Substitutions in an antibody Fv designed against a Microvirga DUF6894 protein

The target was a DUF6894 domain-containing protein from Microvirga.

Target sequence: MPRYYIDVRSHFGRKEDVDGVELPDVATAKTEALRLGENLLEGCAGLSPDYSSQIVIEIVDEELRPVLAIPYAEITKQSQPVS

Starting Fv, with heavy (HC) and light (LC) chains each numbered sequentially: VH: QVQLVQSGAEVKKPGSSVKVSCKASGGTLSGYSVGWVRQAPGQGLEWVGSVIVSSGTTNYARKFQGRVTITADKSSNIAYMELTSLRFEDTAVYYCARKNLLLSFLSGALDDDDGVVWGQGTTVTVSS VL: QSALTQPPSASGSPGQSVTISCTGTYNGPRGSKPISWYQQHAGKVPKLMIFEDSNRPSGVPDRFSGSKSGNTASLTVSGLQAEDEADYYCSSSDWRKNKSVFGGGTKLTVL

Here is the predicted structure of the unmutated complex.
């Protein structure tokens, strides 16, 4: 199975996923990244919009190339009730 | 100003179970994880496992897999660690710790210590 | 099991510097996980002294410094004082998985 790394960027820098996770494809990696994003939203409740709007989850492949970027706005949209 | 207050000392027989509580006051567990760390007499710190409070997602050290259950109740602001099939070597002080390893990074508060708060510890003694 | 190795003891005289090593920090192609250092006095809860390899929390004196190079992280305590006598633990954490590992600990004696 390919390995993906799920990093977080903000105005202040980048947190790299050191171990990564073996997942079958980018679509599954996106699902995992959105799950991480839900936890981030709860932790960001007190942040100003200037800082929170600059948060991006970035999926990196085994060759250490970025393959998908999920901005904060997309994370908040996906966290809305699906019903 | 956030404090984690743990349940009192326990004396247990081998083969039984213990459930330790960890209540936050002056702050919340929401938005954090709660980790559990133990220390046997005269020994070092040993990570047991953790729970992400928002999702209930857990991660346990391999040594404890199958014997430990860690939970959190957002509404009551209490986290729990239950250890089953107790052995003499499970005698230890059990600490809870609340942390969010991303918080300082996301907010730019470089002087913060990543939000780590420790409970006072709960002594669990396993004896016959 | 701990993948982090510390010497079991270290010592120094008042005013000297002591460095405590923590080996096994390398994790692969993305480098190594960040290292924290904890101080624990006998009978007390652990206290965070260093996070993310070299950062000091508020209230920790600047005579405590941390570094990491290759497979090894180091805690240096300069200007040793009697109150520095304690156990010191390195720890690595995975921020995404909320997983931690502790080193075996180093007992620092002030002579």
């Amino acid at each position: 199975m390919p390995r993906y790394y799920i990093d977080v960027r903000s105005h202040f820098g980048r947190k790299e996923d050191v171990d990564g996770v073996e997942l079958p494809d980018v679509a599954t990696a996106k699902t995992e990244a959105l799950r991480l994003g839900e936890n981030l939203l709860e932790g960001c409740a007190g942040l100003s919009p200037d800082y929170s709007s600059q948060i991006v989850i970035e999926i990196v492949d085994e060759e250490l190339r970025p393959v998908l970027a999920i901005p904060y706005a997309e994370i908040t949209k996906q966290s809305q009730p699906v019903s | 100003q956030v404090q984690l207050v743990q349940s009192g000392a326990e004396v247990k027989k081998p083969g039984s179970s213990v459930k330790v509580s960890c209540k936050a006051s002056g702050g919340t567990l929401s938005g954090y994880s709660v980790g559990w760390v133990r220390q046997a007499p005269g020994q070092g710190l040993e990570w047991v496992g953790s729970v992400i409070v928002s999702s209930g997602t857990t991660n346990y050290a391999r040594k404890f897999q199958g014997r430990v259950t860690i939970t959190a109740d957002k509404s009551s602001n209490i986290a729990y660690m239950e250890l089953t099939s107790l052995r003499f070597e499970d005698t230890a002080v059990y600490y809870c710790a609340r942390k969010n390893l991303l918080l300082s990074f996301l907010s730019g508060a470089l002087d913060d210590d990543d939000g780590v708060v420790w409970g006072q510890g709960t002594t669990v003694t396993v004896s016959s | 099991q701990s993948a982090l190795t510390q010497p079991p003891s270290a010592s120094g005289s008042p005013g000297q510097s002591v460095t405590i090593s923590c080996t096994g920090t390398y994790n692969g192609p993305r480098g190594s996980k960040p290292i924290s250092w904890y101080q624990q006095h006998a009978g007390k809860v652990p206290k965070l002294m260093i996070f993310e390899d070299s950062n000091r929390p508020s209230g920790v004196p600047d005579r405590f410094s941390g570094s990491k190079s290759g497979n090894t992280a180091s805690l240096t305590v300069s200007g040793l004082q009697a109150e520095d006598e304690a156990d010191y633990y390195c720890s690595s954490s995975d921020w995404r998985k909320n997983k931690s590992v502790f080193g075996g600990g180093t007992k620092l004696t002030v002579l």

The structures were computed rather than measured, so every effect on binding should be read as a prediction.

The first mutant, HC S54H with HC S107Y, was predicted to be neutral. In CDR-H2, serine had hydrogen-bonded to target N39, whereas histidine lay against target E38 and bonded to E42. In CDR-H3, tyrosine turned a marginal contact into packing against target L47 and hydrogen bonds to the G43 and G46 backbone. These additions brought no net advantage, and the starting design remained the incumbent.

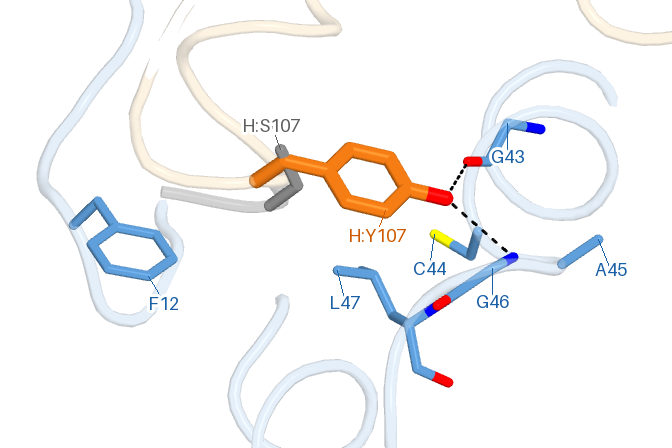
HC S107Y near target G43, G46 and L47, with the old side chain gray, the new one orange and target residues blue. Throughout, dashed lines are the polar contacts of just the one model drawn; the description keeps to bonds found in a majority of the models.

HC L106R with LC R30I came out far behind in the prediction. The CDR-H3 leucine had rested on target L40 and I55. The CDR-L1 arginine had lain along target Y5, V18 and L64 and formed salt bridges with D7 and E16. The mutant could not be placed reliably, so either a charge on a hydrophobic patch or the missing salt bridges could have been responsible.

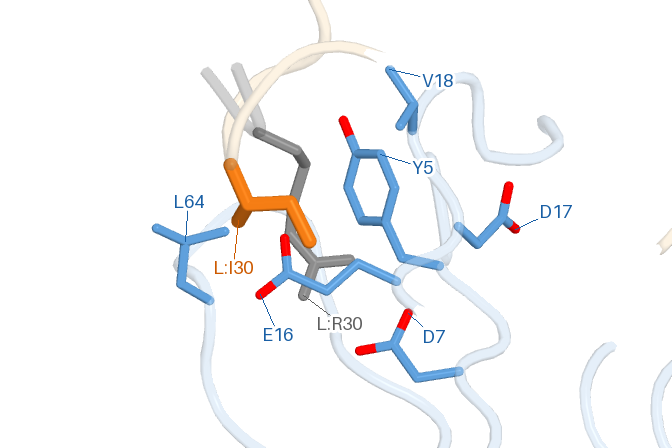
LC R30I with target Y5, D7, E16 and V18.

Combining HC Y32F, HC F105L, LC K33R and LC R96V was predicted to strengthen binding. HC L105 kept the phenylalanine's backbone hydrogen bond to target S10 and much of its packing, while HC F32 only grazed target N39. LC R33 preserved the salt bridge to target D19. LC V96 gave up a salt bridge to target D17 but still touched I6, D17 and L36, suggesting that a compact hydrophobe sufficed there. No substitution could be credited alone, and all four entered the incumbent.

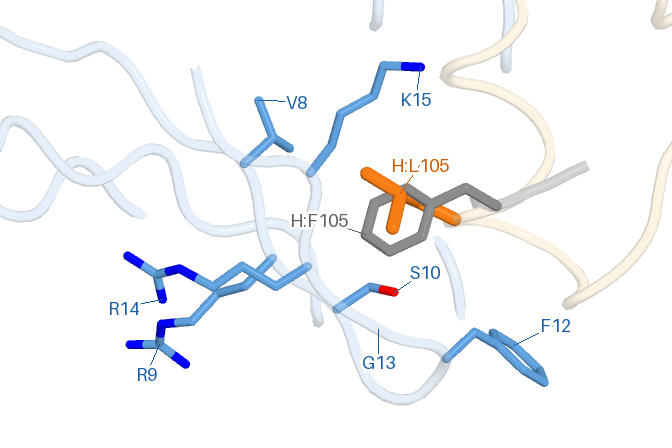
HC F105L beside target V8, S10, G13, R14 and K15.

A mutant carrying HC G31D, HC S54R, HC S104R and LC S32A came out level in the prediction and was set aside. HC positions 31 and 54 exchanged hydrogen bonds for packing against target G43 and E42, respectively. The other two positions stayed at the fringe of the interface, which may explain their tolerance.

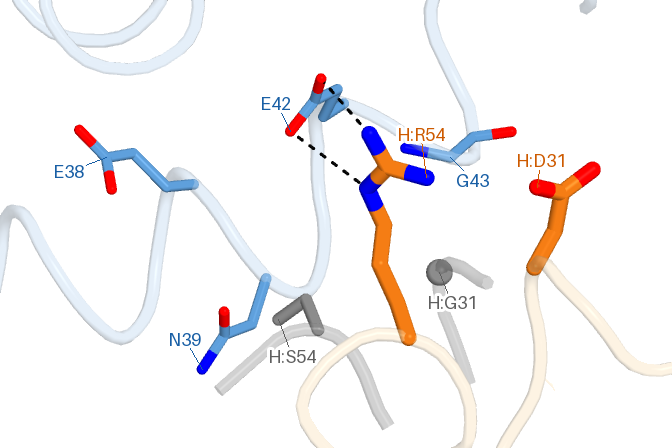
HC S54R and HC G31D with target E38, N39, E42 and G43.

HC L106Y plus LC R30V was far inferior by the score. Tyrosine reached target Y51 but lost the leucine's contacts with C44 and I55. Valine touched only target Y5, giving up the salt bridges to D7 and E16 and a hydrogen bond to the D17 backbone. It was probably too short, as well as uncharged, for that acidic site.

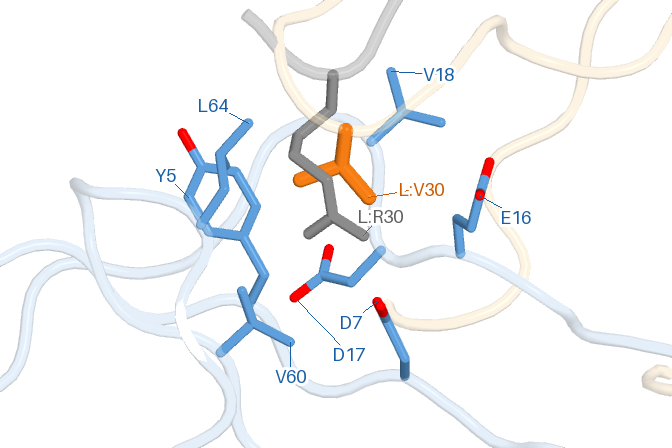
LC R30V among target Y5, D7, E16 and D17.

Pairing HC L102T with HC S104L was predicted to be neutral, leaving the incumbent in place. Threonine traded packing on target K15 and L40 for a hydrogen bond to the L40 backbone and contact with G43 and C44. HC L104 found no lasting partner, and HC L105 lost its bond to target S10. Gains and losses plausibly cancelled.

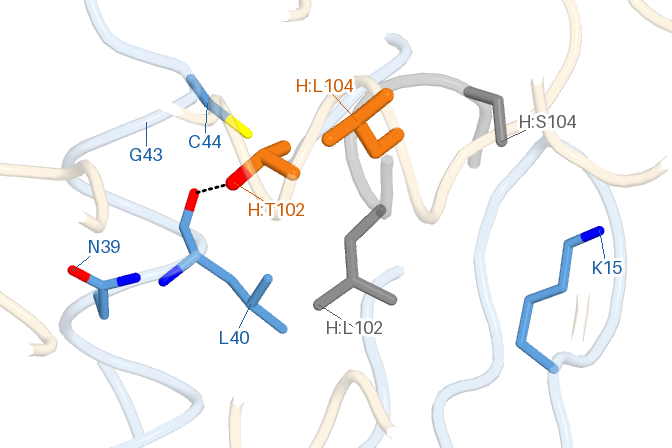
HC L102T and HC S104L near target K15, L40, G43 and C44.

LC R30I with LC V96I was predicted to weaken binding greatly. LC I96 touched the same target residues as valine had. LC I30 packed against target Y5 and V60 but made none of the arginine's polar interactions, making that substitution the likelier cause.

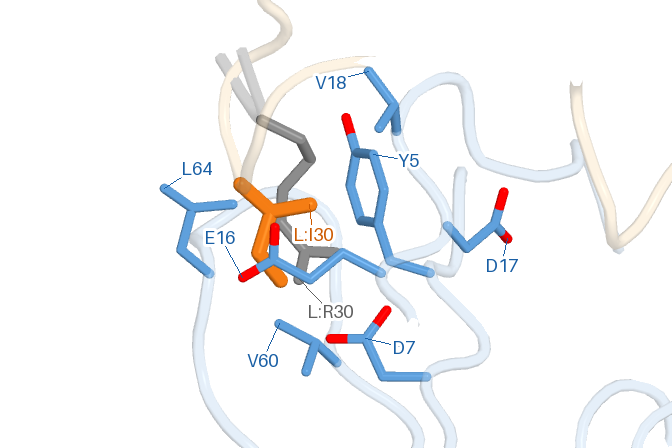
LC R30I with target Y5, D7, E16 and V60.

The set HC G31S, HC L105Q, LC R33V and LC E52Y was predicted to be strongly deleterious. No trustworthy complex emerged, so the new contacts were unknown. The substitutions removed the LC side chains that had paired with target D19 and K15, and put a polar amide where HC L105 had covered target V8. Their separate costs could not be resolved.

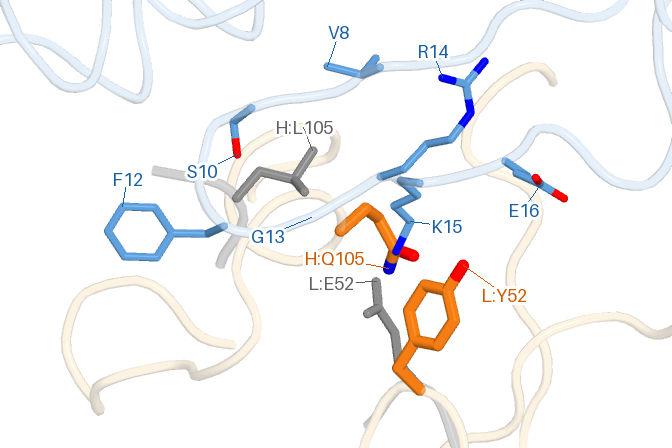
HC L105Q and LC E52Y, overlaid on the incumbent's pose, near target V8, S10 and K15.

HC I52V with LC E52W came out ahead in the prediction, and both were carried forward. The smaller valine eased away from target N39. In CDR-L2, tryptophan replaced a salt bridge to target K15 with packing against the same lysine, whose long hydrocarbon stem can suit an aromatic ring. HC L103 and HC L106 also gained contacts with target C44 and L40, respectively, so the benefit may have been distributed.

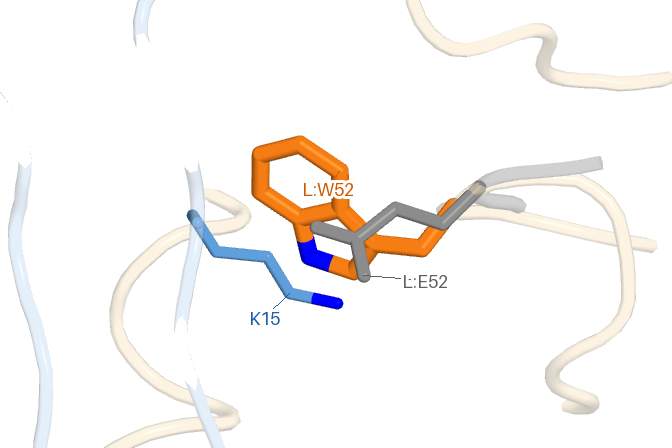
LC E52W beside target K15.

With HC L103S and HC L105S, the next mutant fell far behind in the prediction. HC L103 had lain against target G43 and C44, and HC L105 against target V8, G13 and K15. The first serine had no stable contact, and the second merely brushed target F12, without the backbone bond to S10. CDR-H3 appeared to need hydrophobic bulk here.

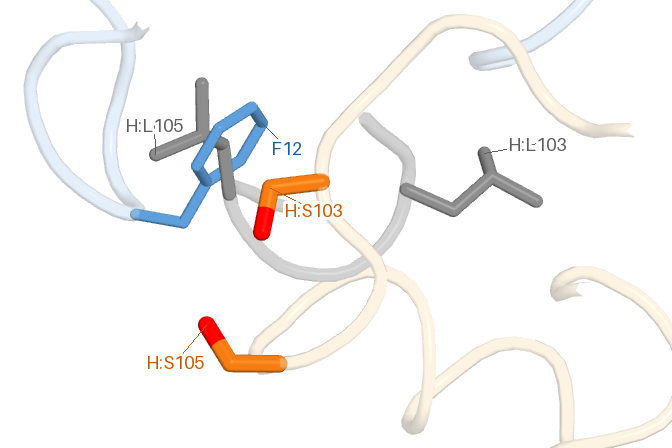
HC L105S and HC L103S near target F12, with the old binder overlaid on the new pose.

HC S107V together with LC K97Q was superior by the score and became the incumbent. Valine only skimmed target L47 and Y51. In CDR-L3, glutamine kept the hydrogen bond to the target G20 backbone, added packing against V21, and removed a positive charge from beside target R3. Relief of repulsion was a plausible reason, although the valine's share was not separated.

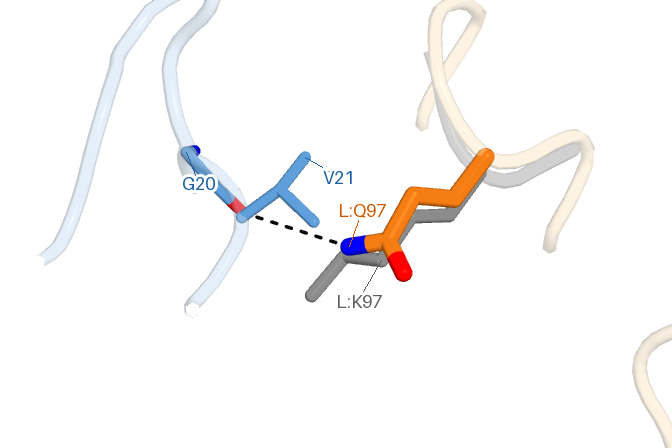
LC K97Q with target G20 and V21.

HC F32T and HC N100D were jointly predicted to be highly deleterious. Both original residues had only grazed the target around N39, and neither replacement held a contact, so their own contacts explained little. An indirect effect on CDR-H3 was possible, since HC L102, HC L105 and HC L106 lost interactions with target V8, F12 and H11, respectively.

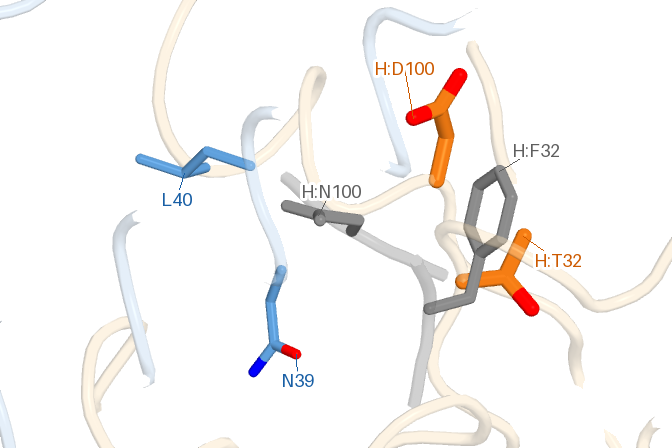
HC N100D and HC F32T near target N39 and L40.

The mutant with HC S54Q and LC W95K was greatly inferior by the score. Glutamine lost the serine's hydrogen bond to target E42, and the HC K74 salt bridge to that glutamate also disappeared. Tryptophan had spanned target V8, K15 and L36, whereas lysine scarcely reached D17. Because earlier mutants had tolerated changes at HC 54, losing the broad indole ring seemed the greater cost.

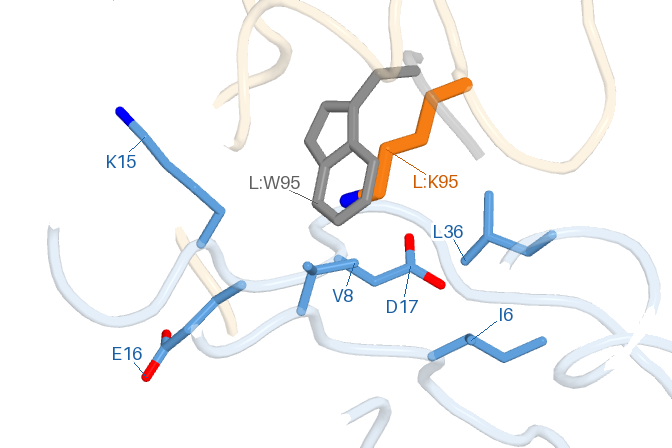
LC W95K among target V8, K15, D17 and L36.

HC T57I, LC Y26D, LC R30K and LC S32N together were predicted to weaken binding. Isoleucine gained packing against target R35, aspartate lost the tyrosine's contact with target V18, and asparagine stayed peripheral. Lysine formed salt bridges with target D7 and E16 and retained most of the arginine's packing. That may be why the setback was milder than in other mutants at LC 30, but the incumbent stood.

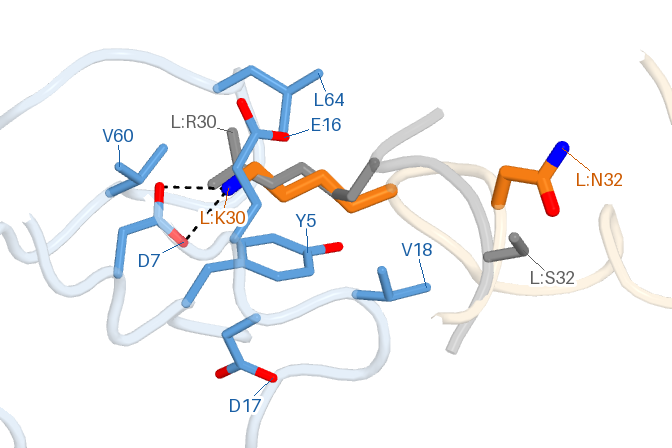
LC R30K and LC S32N with target Y5, D7, E16 and V18.

A combination of HC L105D, LC R30Y, LC G31W and LC D94R came out far behind in the prediction. Its binding geometry was uncertain, leaving only the old contacts as a guide. Aspartate replaced a leucine that had packed against target F12 and K15, and tyrosine could not maintain the salt bridge to target D7. Reversing the LC D94 charge near target D17 and D19 looked chemically reasonable, but any benefit was hidden.

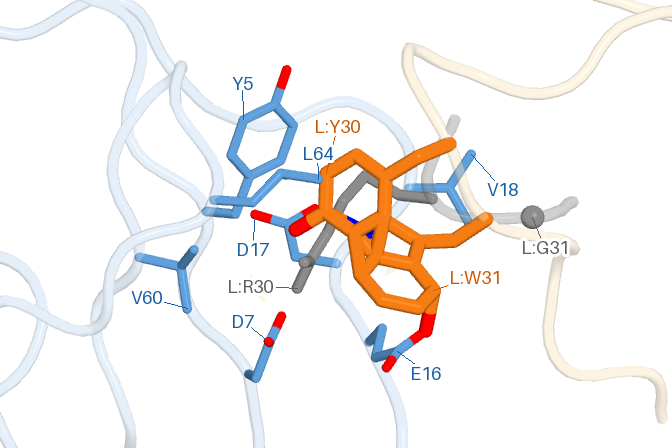
LC R30Y and LC G31W near target Y5, D7, E16 and V18.

HC S54A with HC L102F was predicted to weaken binding sharply. Alanine lacked the hydroxyl that had bonded to target E42. Leucine had fitted among target V8, F12 and L40, but phenylalanine touched only L40. Since threonine had been tolerated at HC 102 in an earlier background, the ring may have been too bulky or rigid.

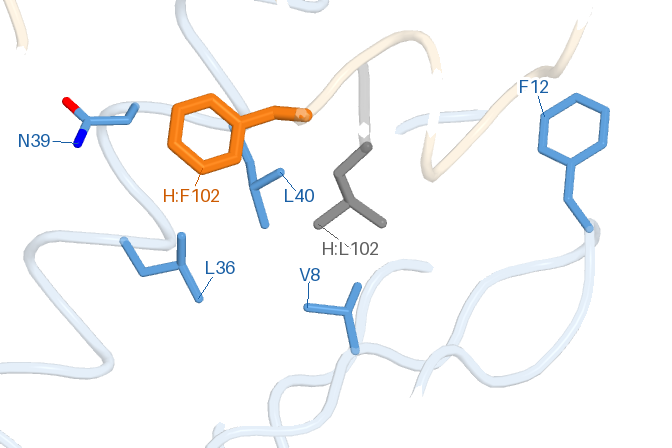
HC L102F among target V8, F12 and L40.

LC R30I paired with LC G31W was far inferior by the score, and gave no dependable model of the complex. Isoleucine again removed the charged partner of target D7. Tryptophan in place of a glycine near target V18 may also have crowded or reshaped CDR-L1.

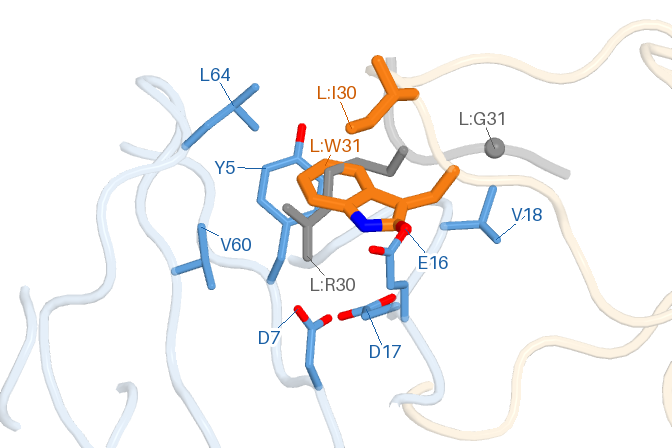
LC R30I and LC G31W with target Y5, D7, E16 and V18.

The best design overall came out far ahead of the start in the prediction. It carried HC Y32F, I52V, F105L and S107V, and LC K33R, E52W, R96V and K97Q, and its interface was modelled with confidence.

Final sequence: VH: QVQLVQSGAEVKKPGSSVKVSCKASGGTLSGFSVGWVRQAPGQGLEWVGSVVVSSGTTNYARKFQGRVTITADKSSNIAYMELTSLRFEDTAVYYCARKNLLLSLLVGALDDDDGVVWGQGTTVTVSS VL: QSALTQPPSASGSPGQSVTISCTGTYNGPRGSRPISWYQQHAGKVPKLMIFWDSNRPSGVPDRFSGSKSGNTASLTVSGLQAEDEADYYCSSSDWVQNKSVFGGGTKLTVL

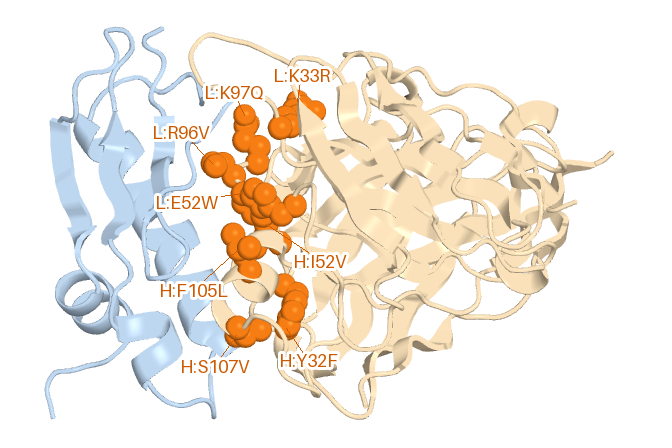
The whole final complex, with the target pale blue, the binder pale orange and side chains that differ from the start as orange spheres.

Against this target, the predictions favored long, positive side chains facing the acidic surface: arginine at LC 30 for target D7 and E16, and arginine or lysine at LC 33 for target D19. Nearby they favored tryptophan at LC 95 over target V8 and L36, and a compact valine at LC 96. Charge was not needed everywhere, since the preferred design had tryptophan at LC 52 against target K15 and neutral glutamine at LC 97 by target G20.

On the heavy chain, the predictions favored leucines at HC 102, 103, 105 and 106 around target F12, L40 and I55, with HC S54 and HC K74 meeting target E42. They disfavored mutants with uncharged residues at LC 30, lysine at LC 95, polar or charged residues at HC 105, larger side chains at HC 102 or 106, or threonine and aspartate at HC 32 and 100. Because substitutions always came in groups, each of these single-position preferences remained an inference.